Design review of an antibody Fv against a LuxR family regulatory protein

The starting design is an antibody Fv that sits across a mostly helical face of a LuxR family regulatory protein from Actinomycetes. All structures and binding changes described here come from computation, and none has been measured in the lab.

Target sequence: MHLVAAGSAMRHPSAARRLIDRYHRAGQPQATAARTRIERLTPRERDVLTLLARGDTNADIAARLGMRESTVKAHASRILATLDVTNRVQATLLARDAGLN

Starting design: VH: QVQLQESGPGLVKPSQTLSLTCTVSGGSINDDYGQWSWIRQPPGKGLEWIGVIYVILSPKYSPSLKSRVSISWDTSKNQFSLKLSSVTPADTAVYYCARRLDDNKSPAFGYWGQGTMVTVSS VL: QSALTQPPSVSGTPGQSVTISCAGANNDIGDNDNLSWYQQLPGTAPKLMIYKVSERPSGIPDRFSGSKSGNTASLTISGLQAEDEADYYCASNDDDSPTVFGTGTKLTVL

In silico complex, binder last:
């Protein structure tokens, strides 16, 4: 039996255990919404998003994926537009919500 | 030092699936930035890239082989594998596994296995 | 992606310098630093000689050098030695394929 927060639950779980249980539940609403938005990206765009969310520069992404840096920049711009976000920080937060990094 | 060694049957019949394994030593296959590739070379001919698998990214495959190829890994055995379906004699080649050079984020292949010859024949 | 075109063969004598070219028809080598060169001795796996156009991995002698001009990359081997006799391949990438090998060049040391 997993721990619950109905105030008390058997054998009461602590607040930390309740947070851990929520964290382990698949399909958290925020994570599901983020994954749905990211599904609009092409596989190549998801790869670029994954790396930029981990802090790679456009040059690093280009080298790692075997792409030109100008192509990485173009993909990054399309990612922002497709995800309806305005900057890399917002895109990174969305990727974290979806569990990409 | 990372070292790679190919293994698998040397003879495969036409229409079957070719299955090869690359065993990695001297490093973990489960490196977030790892890039693990297969490359082949028909006898007397040039090198042909087959595909790459990443730990955190989507796999990529040569357009000419994409419909027949998959690359997968088994982290418990520190191995990655190639499957090529519906083989014909044109798939006869030496098959190499390779890893990209890791110390400067280059796409170049710094580490190669010794290669294994696969013949497709009745 | 278009093949990277190399001459089928080149030759030289010991002590000479030889140059092997790698030309991209639809692969823009000039704007792309992801270019590498491999040496393949008979019966062996390829060995990385040059990456990022002109960088040498540890252990590669400086008589192997790489460069590019326009849409052509070059591998130059100075002080040619008998053991340099091998097949040589360039490799690069494009937006659709992270790796494309050149057609290969057999170097004969006379």
């Amino acid at each position: 039996m997993h721990l619950v927060a109905a105030g008390s639950a058997m054998r009461h779980p602590s607040a930390a255990r309740r947070l851990i249980d929520r964290y382990h539940r698949a399909g958290q609403p925020q994570a599901t919404a983020a994954r749905t938005r990211i599904e609009r990206l092409t596989p190549r765009e998801r790869d670029v998003l994954t790396l930029l969310a981990r802090g790679d520069t456009n040059a690093d992404i280009a080298a790692r994926l075997g792409m030109r840096e100008s192509t990485v920049k173009a993909h990054a711009s399309r990612i922002l537009a497709t995800l309806d976000v305005t900057n890399r920080v917002q895109a990174t937060l969305l990727a974290r919500d979806a569990g990409l990094n | 030092q990372v070292q790679l060694q190919e293994s698998g049957p040397g003879l495969v019949k036409p229409s079957q699936t070719l299955s090869l394994t690359c065993t990695v030593s001297g490093g973990s296959i489960n490196d977030d930035y790892g890039q693990w590739s297969w490359i082949r070379q028909p006898p007397g001919k040039g090198l042909e890239w087959i595909g790459v698998i990443y730990v955190i990214l989507s796999p990529k495959y040569s357009p000419s082989l994409k419909s027949r190829v998959s690359i997968s890994w088994d982290t418990s055995k520190n191995q990655f594998s190639l499957k090529l379906s519906s083989v014909t004699p044109a798939d006869t080649a030496v098959y190499y596994c390779a890893r990209r050079l890791d110390d400067n984020k280059s796409p170049a292949f710094g580490y190669w296995g010794q290669g294994t010859m696969v013949t497709v024949s009745s | 992606q278009s093949a990277l075109t190399q001459p089928p063969s080149v030759s030289g004598t010991p002590g000479q310098s030889v140059t092997i070219s790698c030309a991209g028809a639809n692969n823009d080598i000039g704007d792309n630093d992801n270019l590498s060169w491999y040496q393949q001795l008979p019966g062996t796996a390829p060995k990385l000689m040059i990456y990022k156009v002109s960088e040498r991995p540890s252990g590669i002698p400086d008589r192997f050098s790489g460069s590019k001009s326009g849409n052509t990359a070059s591998l130059t081997i100075s002080g040619l030695q008998a053991e340099d006799e091998a097949d040589y391949y360039c490799a690069s990438n494009d937006d659709d394929s992270p790796t494309v090998f050149g057609t290969g060049t057999k170097l004969t040391v006379l």

Binder residues carry H: for the heavy chain or L: for the light chain, and target residues have no prefix. Numbering runs sequentially along each chain.

In CDR-H2, H:L57 rests against D47, T50 and L51, while H:S58 and H:K60 make polar contacts with D47. H:D32 forms a salt bridge with R54, and H:K105 forms one with D60. The light chain covers a target loop, with L:N93 against G66 and the acidic L:D28 and L:D31 paired with R68.

The first variant has S to T at position H:58, where serine hydrogen bonds to D47 through its backbone and side chain. The predicted call is no real change in binding. Threonine makes the same bonds, probably because it keeps the hydroxyl. The starting design remains the current lead.

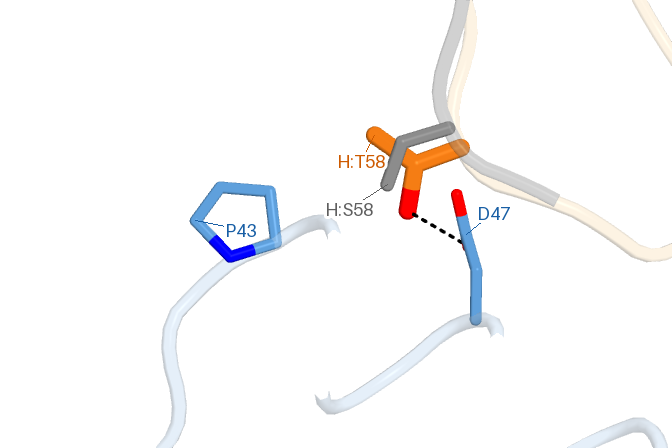
S to T at position H:58 beside P43 and D47, with the old side chain gray, the new one orange and target residues blue. Only one of the repeated predictions is pictured each time, with dashes for its possible hydrogen bonds; the text goes by what most predictions agree on, which may be fewer bonds.

The next variant combines Q to R at position H:35 with L to I at position H:57. The glutamine bonds to the R64 backbone, and the leucine lies on D47, T50 and L51. When these edits are introduced, the predicted complex is weaker, and its arrangement is uncertain. Arginine may repel R64, or the branching of isoleucine may fit the helix poorly.

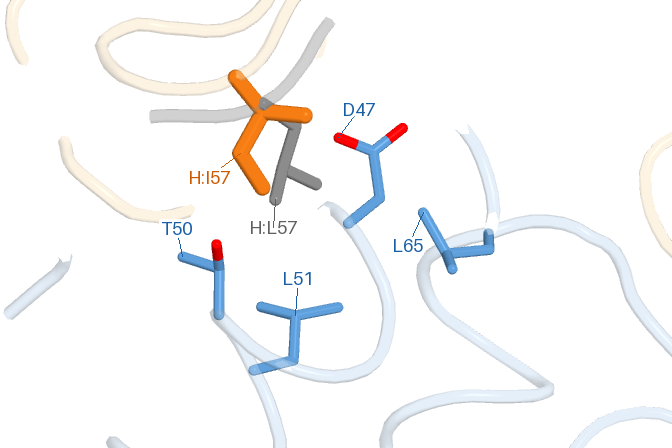
L to I at position H:57, overlaid on the earlier pose near D47, T50, L51 and L65.

S to T at position H:58 returns alongside P to T at position H:107, D to E at position L:31 and S to T at position L:97. H:S58 bonds to D47, H:P107 grazes A63, L:D31 pairs with R68, and L:S97 has no steady partner. Under these edits, predicted affinity goes up, and the variant becomes the current lead. The pose shifts, with H:T107 skimming A63 through G66 and L:T97 still free, while the D47 bonds and R68 salt bridge persist. The H:58 edit is neutral alone, so the others probably contribute, but none can be singled out.

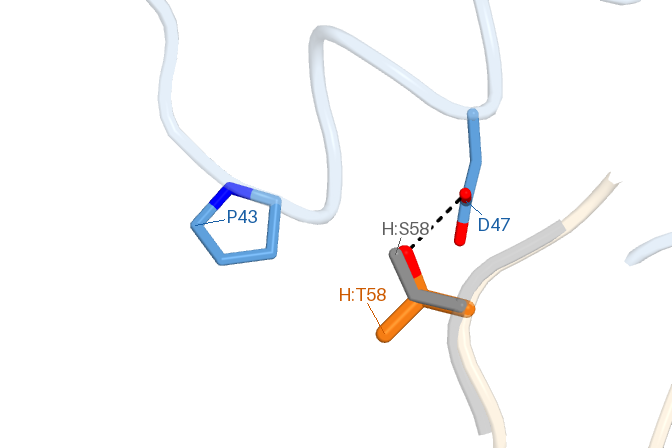
S to T at position H:58, with P43 and D47.

R to V at position H:100 removes a positive charge lying close to R64. When it is modeled, the complex is greatly destabilized, and no reliable pose emerges. Relieving a like-charge pairing would ordinarily help, so the contacts do not explain this result.

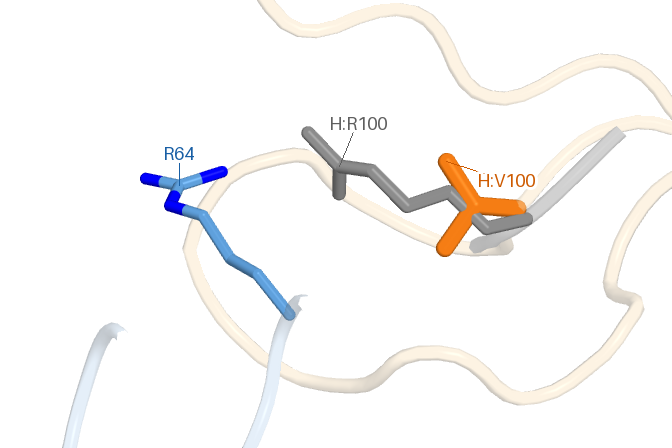
R to V at position H:100, overlaid on the earlier pose near R64.

Another variant carries L to Y at position H:57, T to V at position H:58, N to Y at position L:93 and P to I at position L:98. The heavy-chain pair holds the D47 helix, L:N93 lies against G66, and L:P98 brushes L65. The set sharply weakens predicted binding and leaves the Fv without a clear placement. Valine lacks the hydroxyl that bonds to D47, and tyrosine at H:57 could crowd the helix.

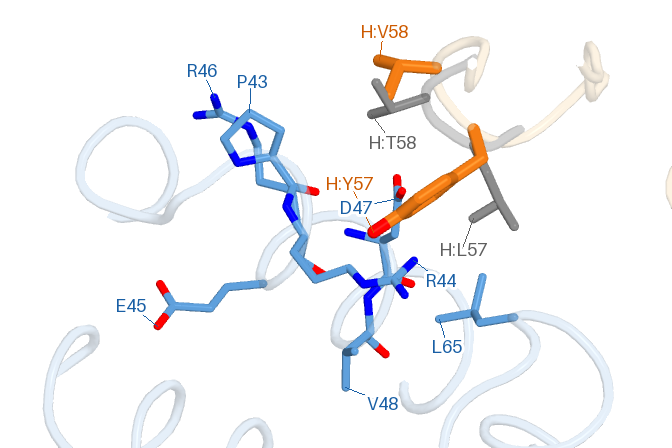
L to Y at position H:57 and T to V at position H:58, overlaid on the earlier pose near P43 through V48 and L65.

L to F at position H:57 comes with D to F at position L:95. The leucine covers D47, T50 and L51, while the aspartate pairs with R68 and hydrogen bonds to T71 and, through its backbone, R44. The predicted call is much reduced binding, with no dependable view of the new contacts. A ring cannot replace the carboxylate's polar bonds, and it may also be too bulky at H:57.

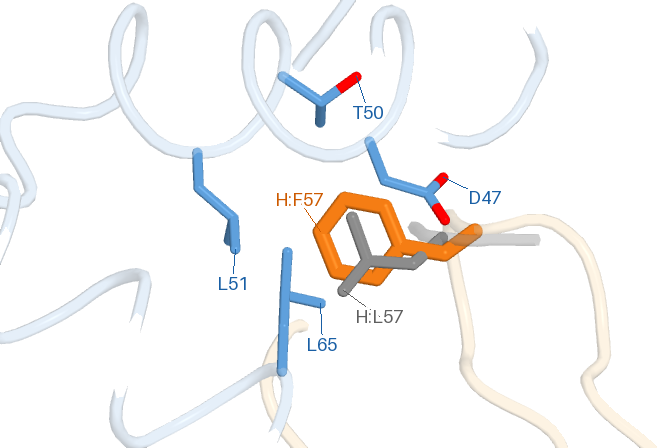
L to F at position H:57, overlaid on the earlier pose near D47, T50, L51 and L65.

The next variant has T to V at position H:58, R to W at position H:100, K to H at position H:105 and S to W at position H:106. H:T58 bonds to D47, H:R100 lies near R64, H:K105 pairs with D60, and H:S106 grazes A63. When these edits are introduced, the predicted complex is far weaker and its geometry unresolved. Losing the hydroxyl and the lysine charge could matter, as could fitting two tryptophans into CDR-H3.

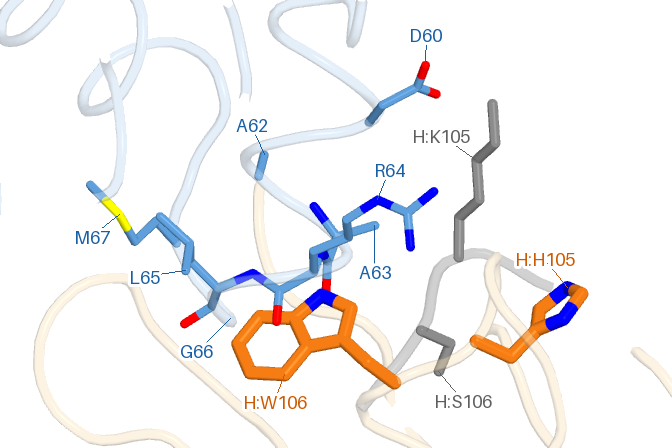
K to H at position H:105 and S to W at position H:106, overlaid on the earlier pose near D60 and A62 through M67.

D to F at position H:32 replaces an aspartate that leans on R54 and forms a salt bridge with it. Under this edit, predicted affinity goes down steeply, and the pose becomes uncertain. Since nothing else is edited, R54 appears to prefer an acidic partner here to an aromatic one.

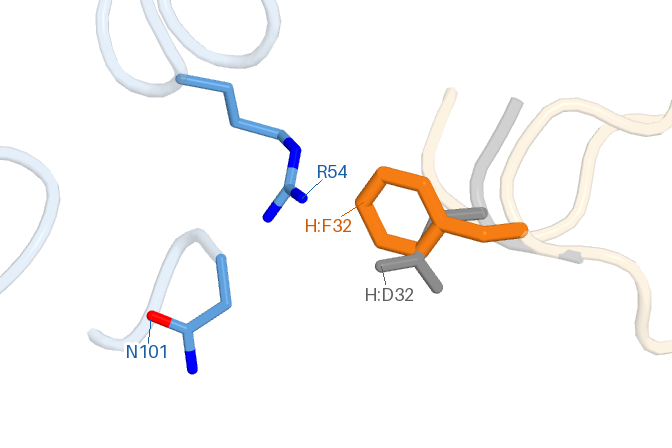
D to F at position H:32, with R54 and N101.

K to D at position H:105 is paired with D to N at position L:28. The old residues form salt bridges with D60 and R68, respectively. When the pair is modeled, the complex is strongly destabilized and has no trustworthy arrangement. The charge reversal is the likelier cause, because it would set one acid against another at D60.

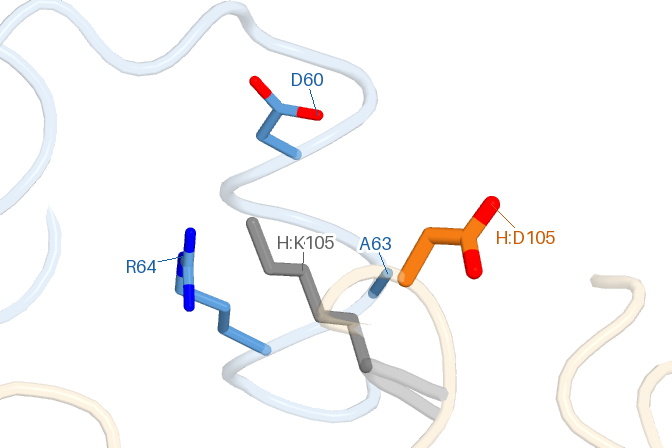
K to D at position H:105, with D60, A63 and R64.

Q to D at position H:35 replaces the glutamine that bonds to the R64 backbone. The edit leaves predicted binding about unchanged and is not carried forward. The shorter aspartate only brushes R64, but the H:Y33 backbone gains a hydrogen bond to that residue, which may compensate.

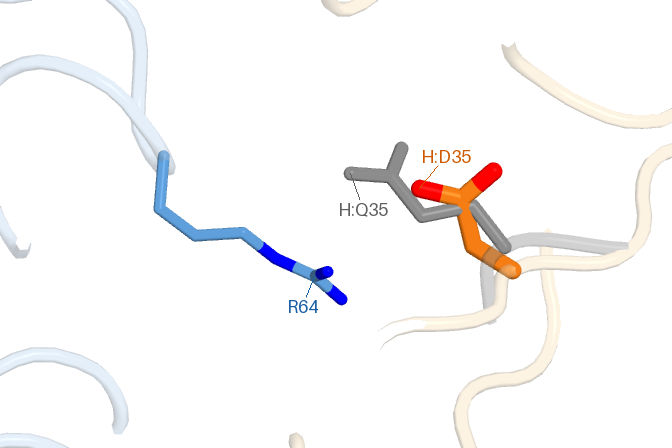
Q to D at position H:35 near R64, with the old binder overlaid on the new pose.

Another variant combines Y to K at position H:33, Y to W at position H:54, S to R at position H:106 and N to T at position L:34. H:Y33 rests on L51 and R64 and bonds to R54, while the other three lightly touch the stretch from A63 to G66. The predicted call is reduced binding, with the placement in doubt. Lost tyrosine packing and two added positive charges near an arginine-rich surface are both plausible reasons.

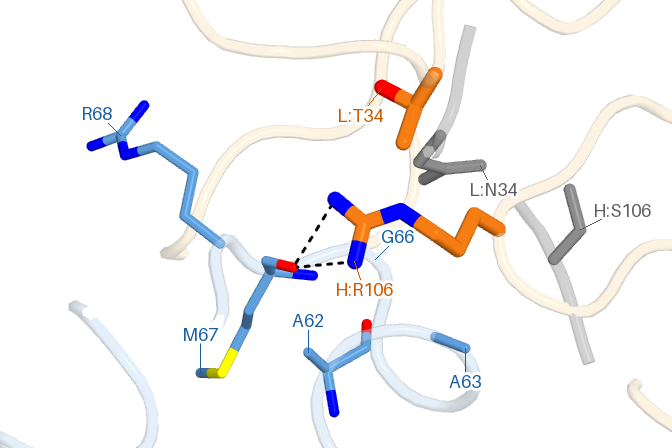
S to R at position H:106 and N to T at position L:34, with A62, A63 and G66 through R68.

D to Y at position L:28 comes with N to F at position L:93. The aspartate pairs with R68, and the asparagine lies against G66. When these edits are introduced, the predicted complex is about as tight as before, and the current lead stays. In a shifted pose, L:Y28 has no steady partner and L:F93 covers G66 and M67. The extra packing may offset the lost salt bridge, or that bridge may matter little.

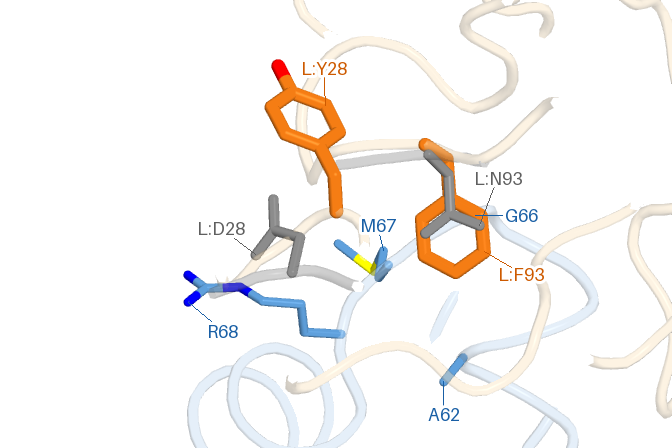
N to F at position L:93 and D to Y at position L:28 near A62 and G66 through R68, with the old binder overlaid on the new pose.

R to N at position H:100 puts a neutral polar side chain in place of the arginine near R64. Under this edit, predicted affinity falls sharply, and no clear pose emerges. As with valine, the contacts offer no explanation, though arginine might support the shape of CDR-H3 in the current lead.

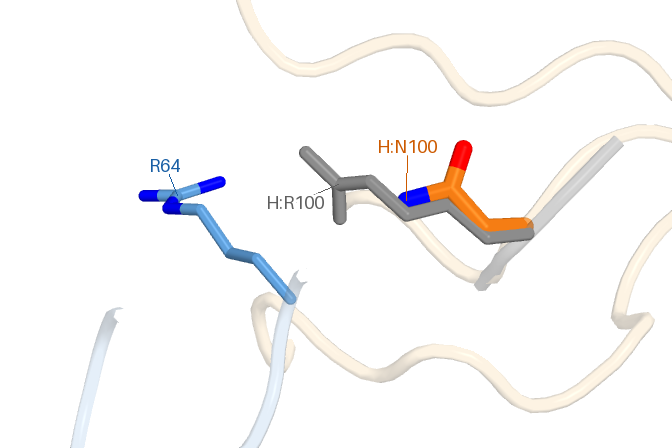
R to N at position H:100, overlaid on the earlier pose near R64.

P to V at position L:98 replaces a CDR-L3 proline that just reaches L65. When it is modeled, the complex is greatly stabilized, and this variant becomes the current lead. Valine itself has no lasting target contact, but L:N32 and L:N34 gain bonds to the backbones of G66 and A62, and L:T97 settles against M67. The H:K60 salt bridge to D47 and the L:D95 bond to R44 are lost. Removing proline's constraint probably lets the light-chain loops fit the target more closely.

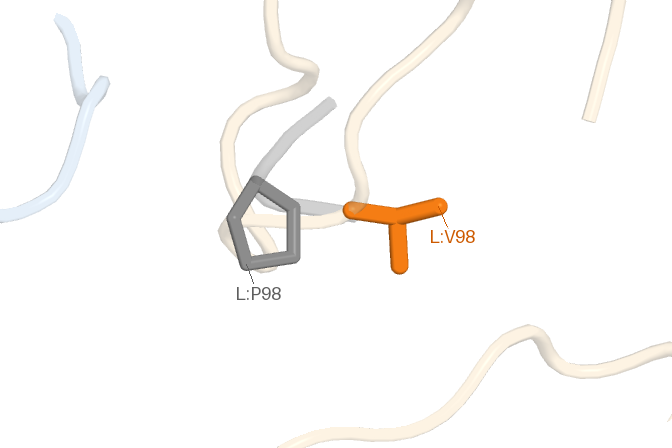
P to V at position L:98, with the old binder overlaid on the new pose and no target residue near enough to draw.

Y to N at position H:33 is combined with T to I at position H:58. The tyrosine contacts L51, R54 and R64, and the threonine touches P43 and bonds to D47. The pair greatly weakens predicted binding. The pose moves, with H:N33 bonding to R64 and H:I58 lying on P43, R46 and D47 while keeping its backbone bond. These contacts apparently cannot make up for losing the ring, the hydroxyl or both.

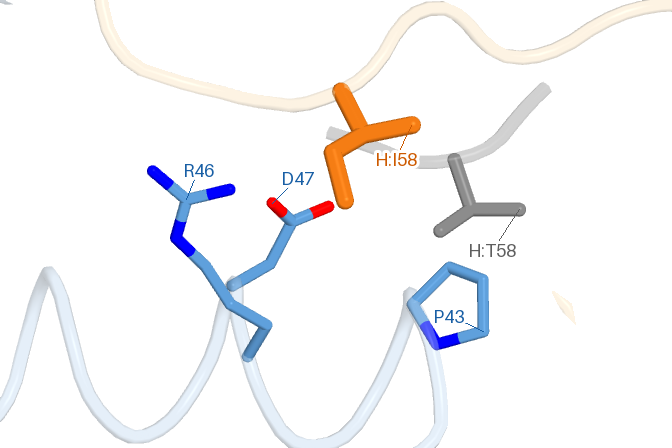
T to I at position H:58, with P43, R46 and D47.

Y to N at position H:54 comes with N to K at position L:93. The tyrosine grazes L65, and the asparagine rests on G66. The predicted call is much reduced binding. H:N54 has no steady contact and L:K93 still meets G66, while H:K105 loses D60 and H:Y33 loses L51. These indirect losses may explain the drop, and either edit could cause them.

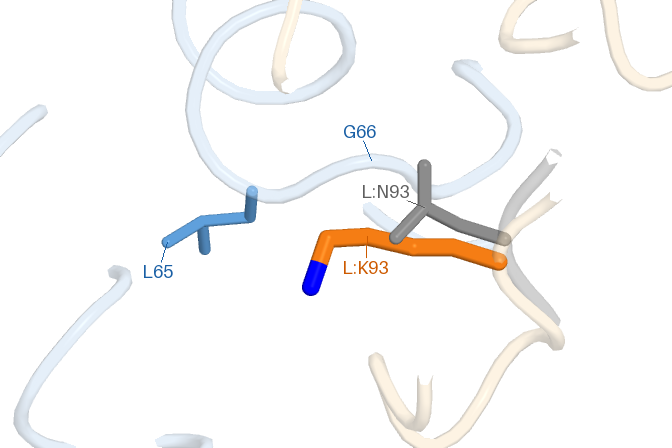
N to K at position L:93, with L65 and G66.

Y to F at position H:54 is paired with R to I at position H:100. In the current lead, these residues only skim L65 and R64, respectively. When the edits are introduced, the predicted complex is tighter, and both are kept. H:F54 packs against L65, L:T97 gains bonds to the L65 backbone, and H:I100 has no steady partner. A ring without a hydroxyl may suit the leucine better, but neither edit is isolated. The contacts do not show why H:R100 is replaceable here, although the surrounding sequence has changed.

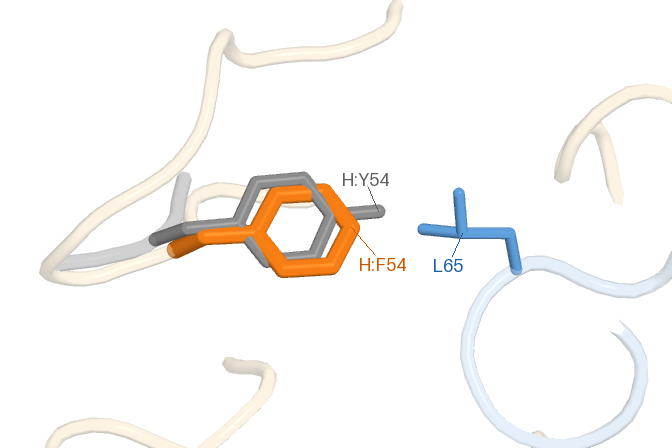
Y to F at position H:54, with L65.

This variant is the best overall, with a confidently modeled interface and far better predicted binding than the start. Its new residues are H:F54, H:T58, H:I100, H:T107, L:E31, L:T97 and L:V98.

Final design: VH: QVQLQESGPGLVKPSQTLSLTCTVSGGSINDDYGQWSWIRQPPGKGLEWIGVIFVILTPKYSPSLKSRVSISWDTSKNQFSLKLSSVTPADTAVYYCARILDDNKSTAFGYWGQGTMVTVSS VL: QSALTQPPSVSGTPGQSVTISCAGANNDIGENDNLSWYQQLPGTAPKLMIYKVSERPSGIPDRFSGSKSGNTASLTISGLQAEDEADYYCASNDDDTVTVFGTGTKLTVL

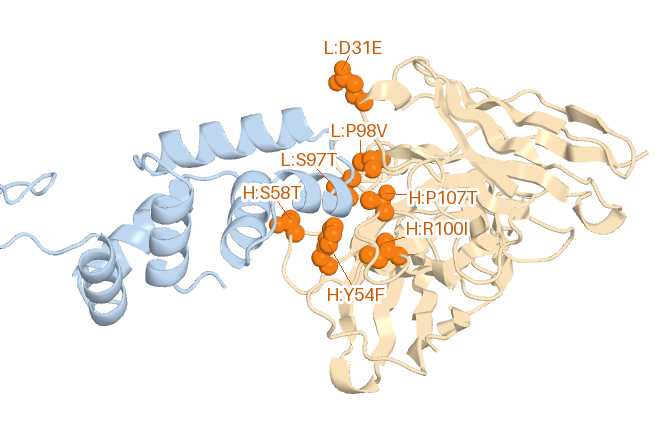
The final complex, with the target pale blue, the binder pale orange and side chains that differ from the start as orange spheres.

The predictions favor a binder that matches this target's charges, with an acid at H:32 for R54, acids at L:31 and L:95 for R68, and lysine at H:105 for D60. They also favor a small hydroxyl side chain at H:58 for D47, leucine at H:57 against T50 and L51, tyrosine at H:33 between R54 and R64, and phenylalanine at H:54 on L65. Valine is preferred to proline at L:98, apparently helping the light chain bond to the target backbone from A62 to G66.

The predictions argue against aromatic rings at H:32, H:57 or L:95, charge reversal at H:105, loss of the H:58 hydroxyl, and added positive charge near the target's arginines. H:100 calls for care, since both of its lone replacements sharply lower predicted binding. The preferences at H:32 and L:98 rest on single edits, while most others are inferred from combinations and are less certain.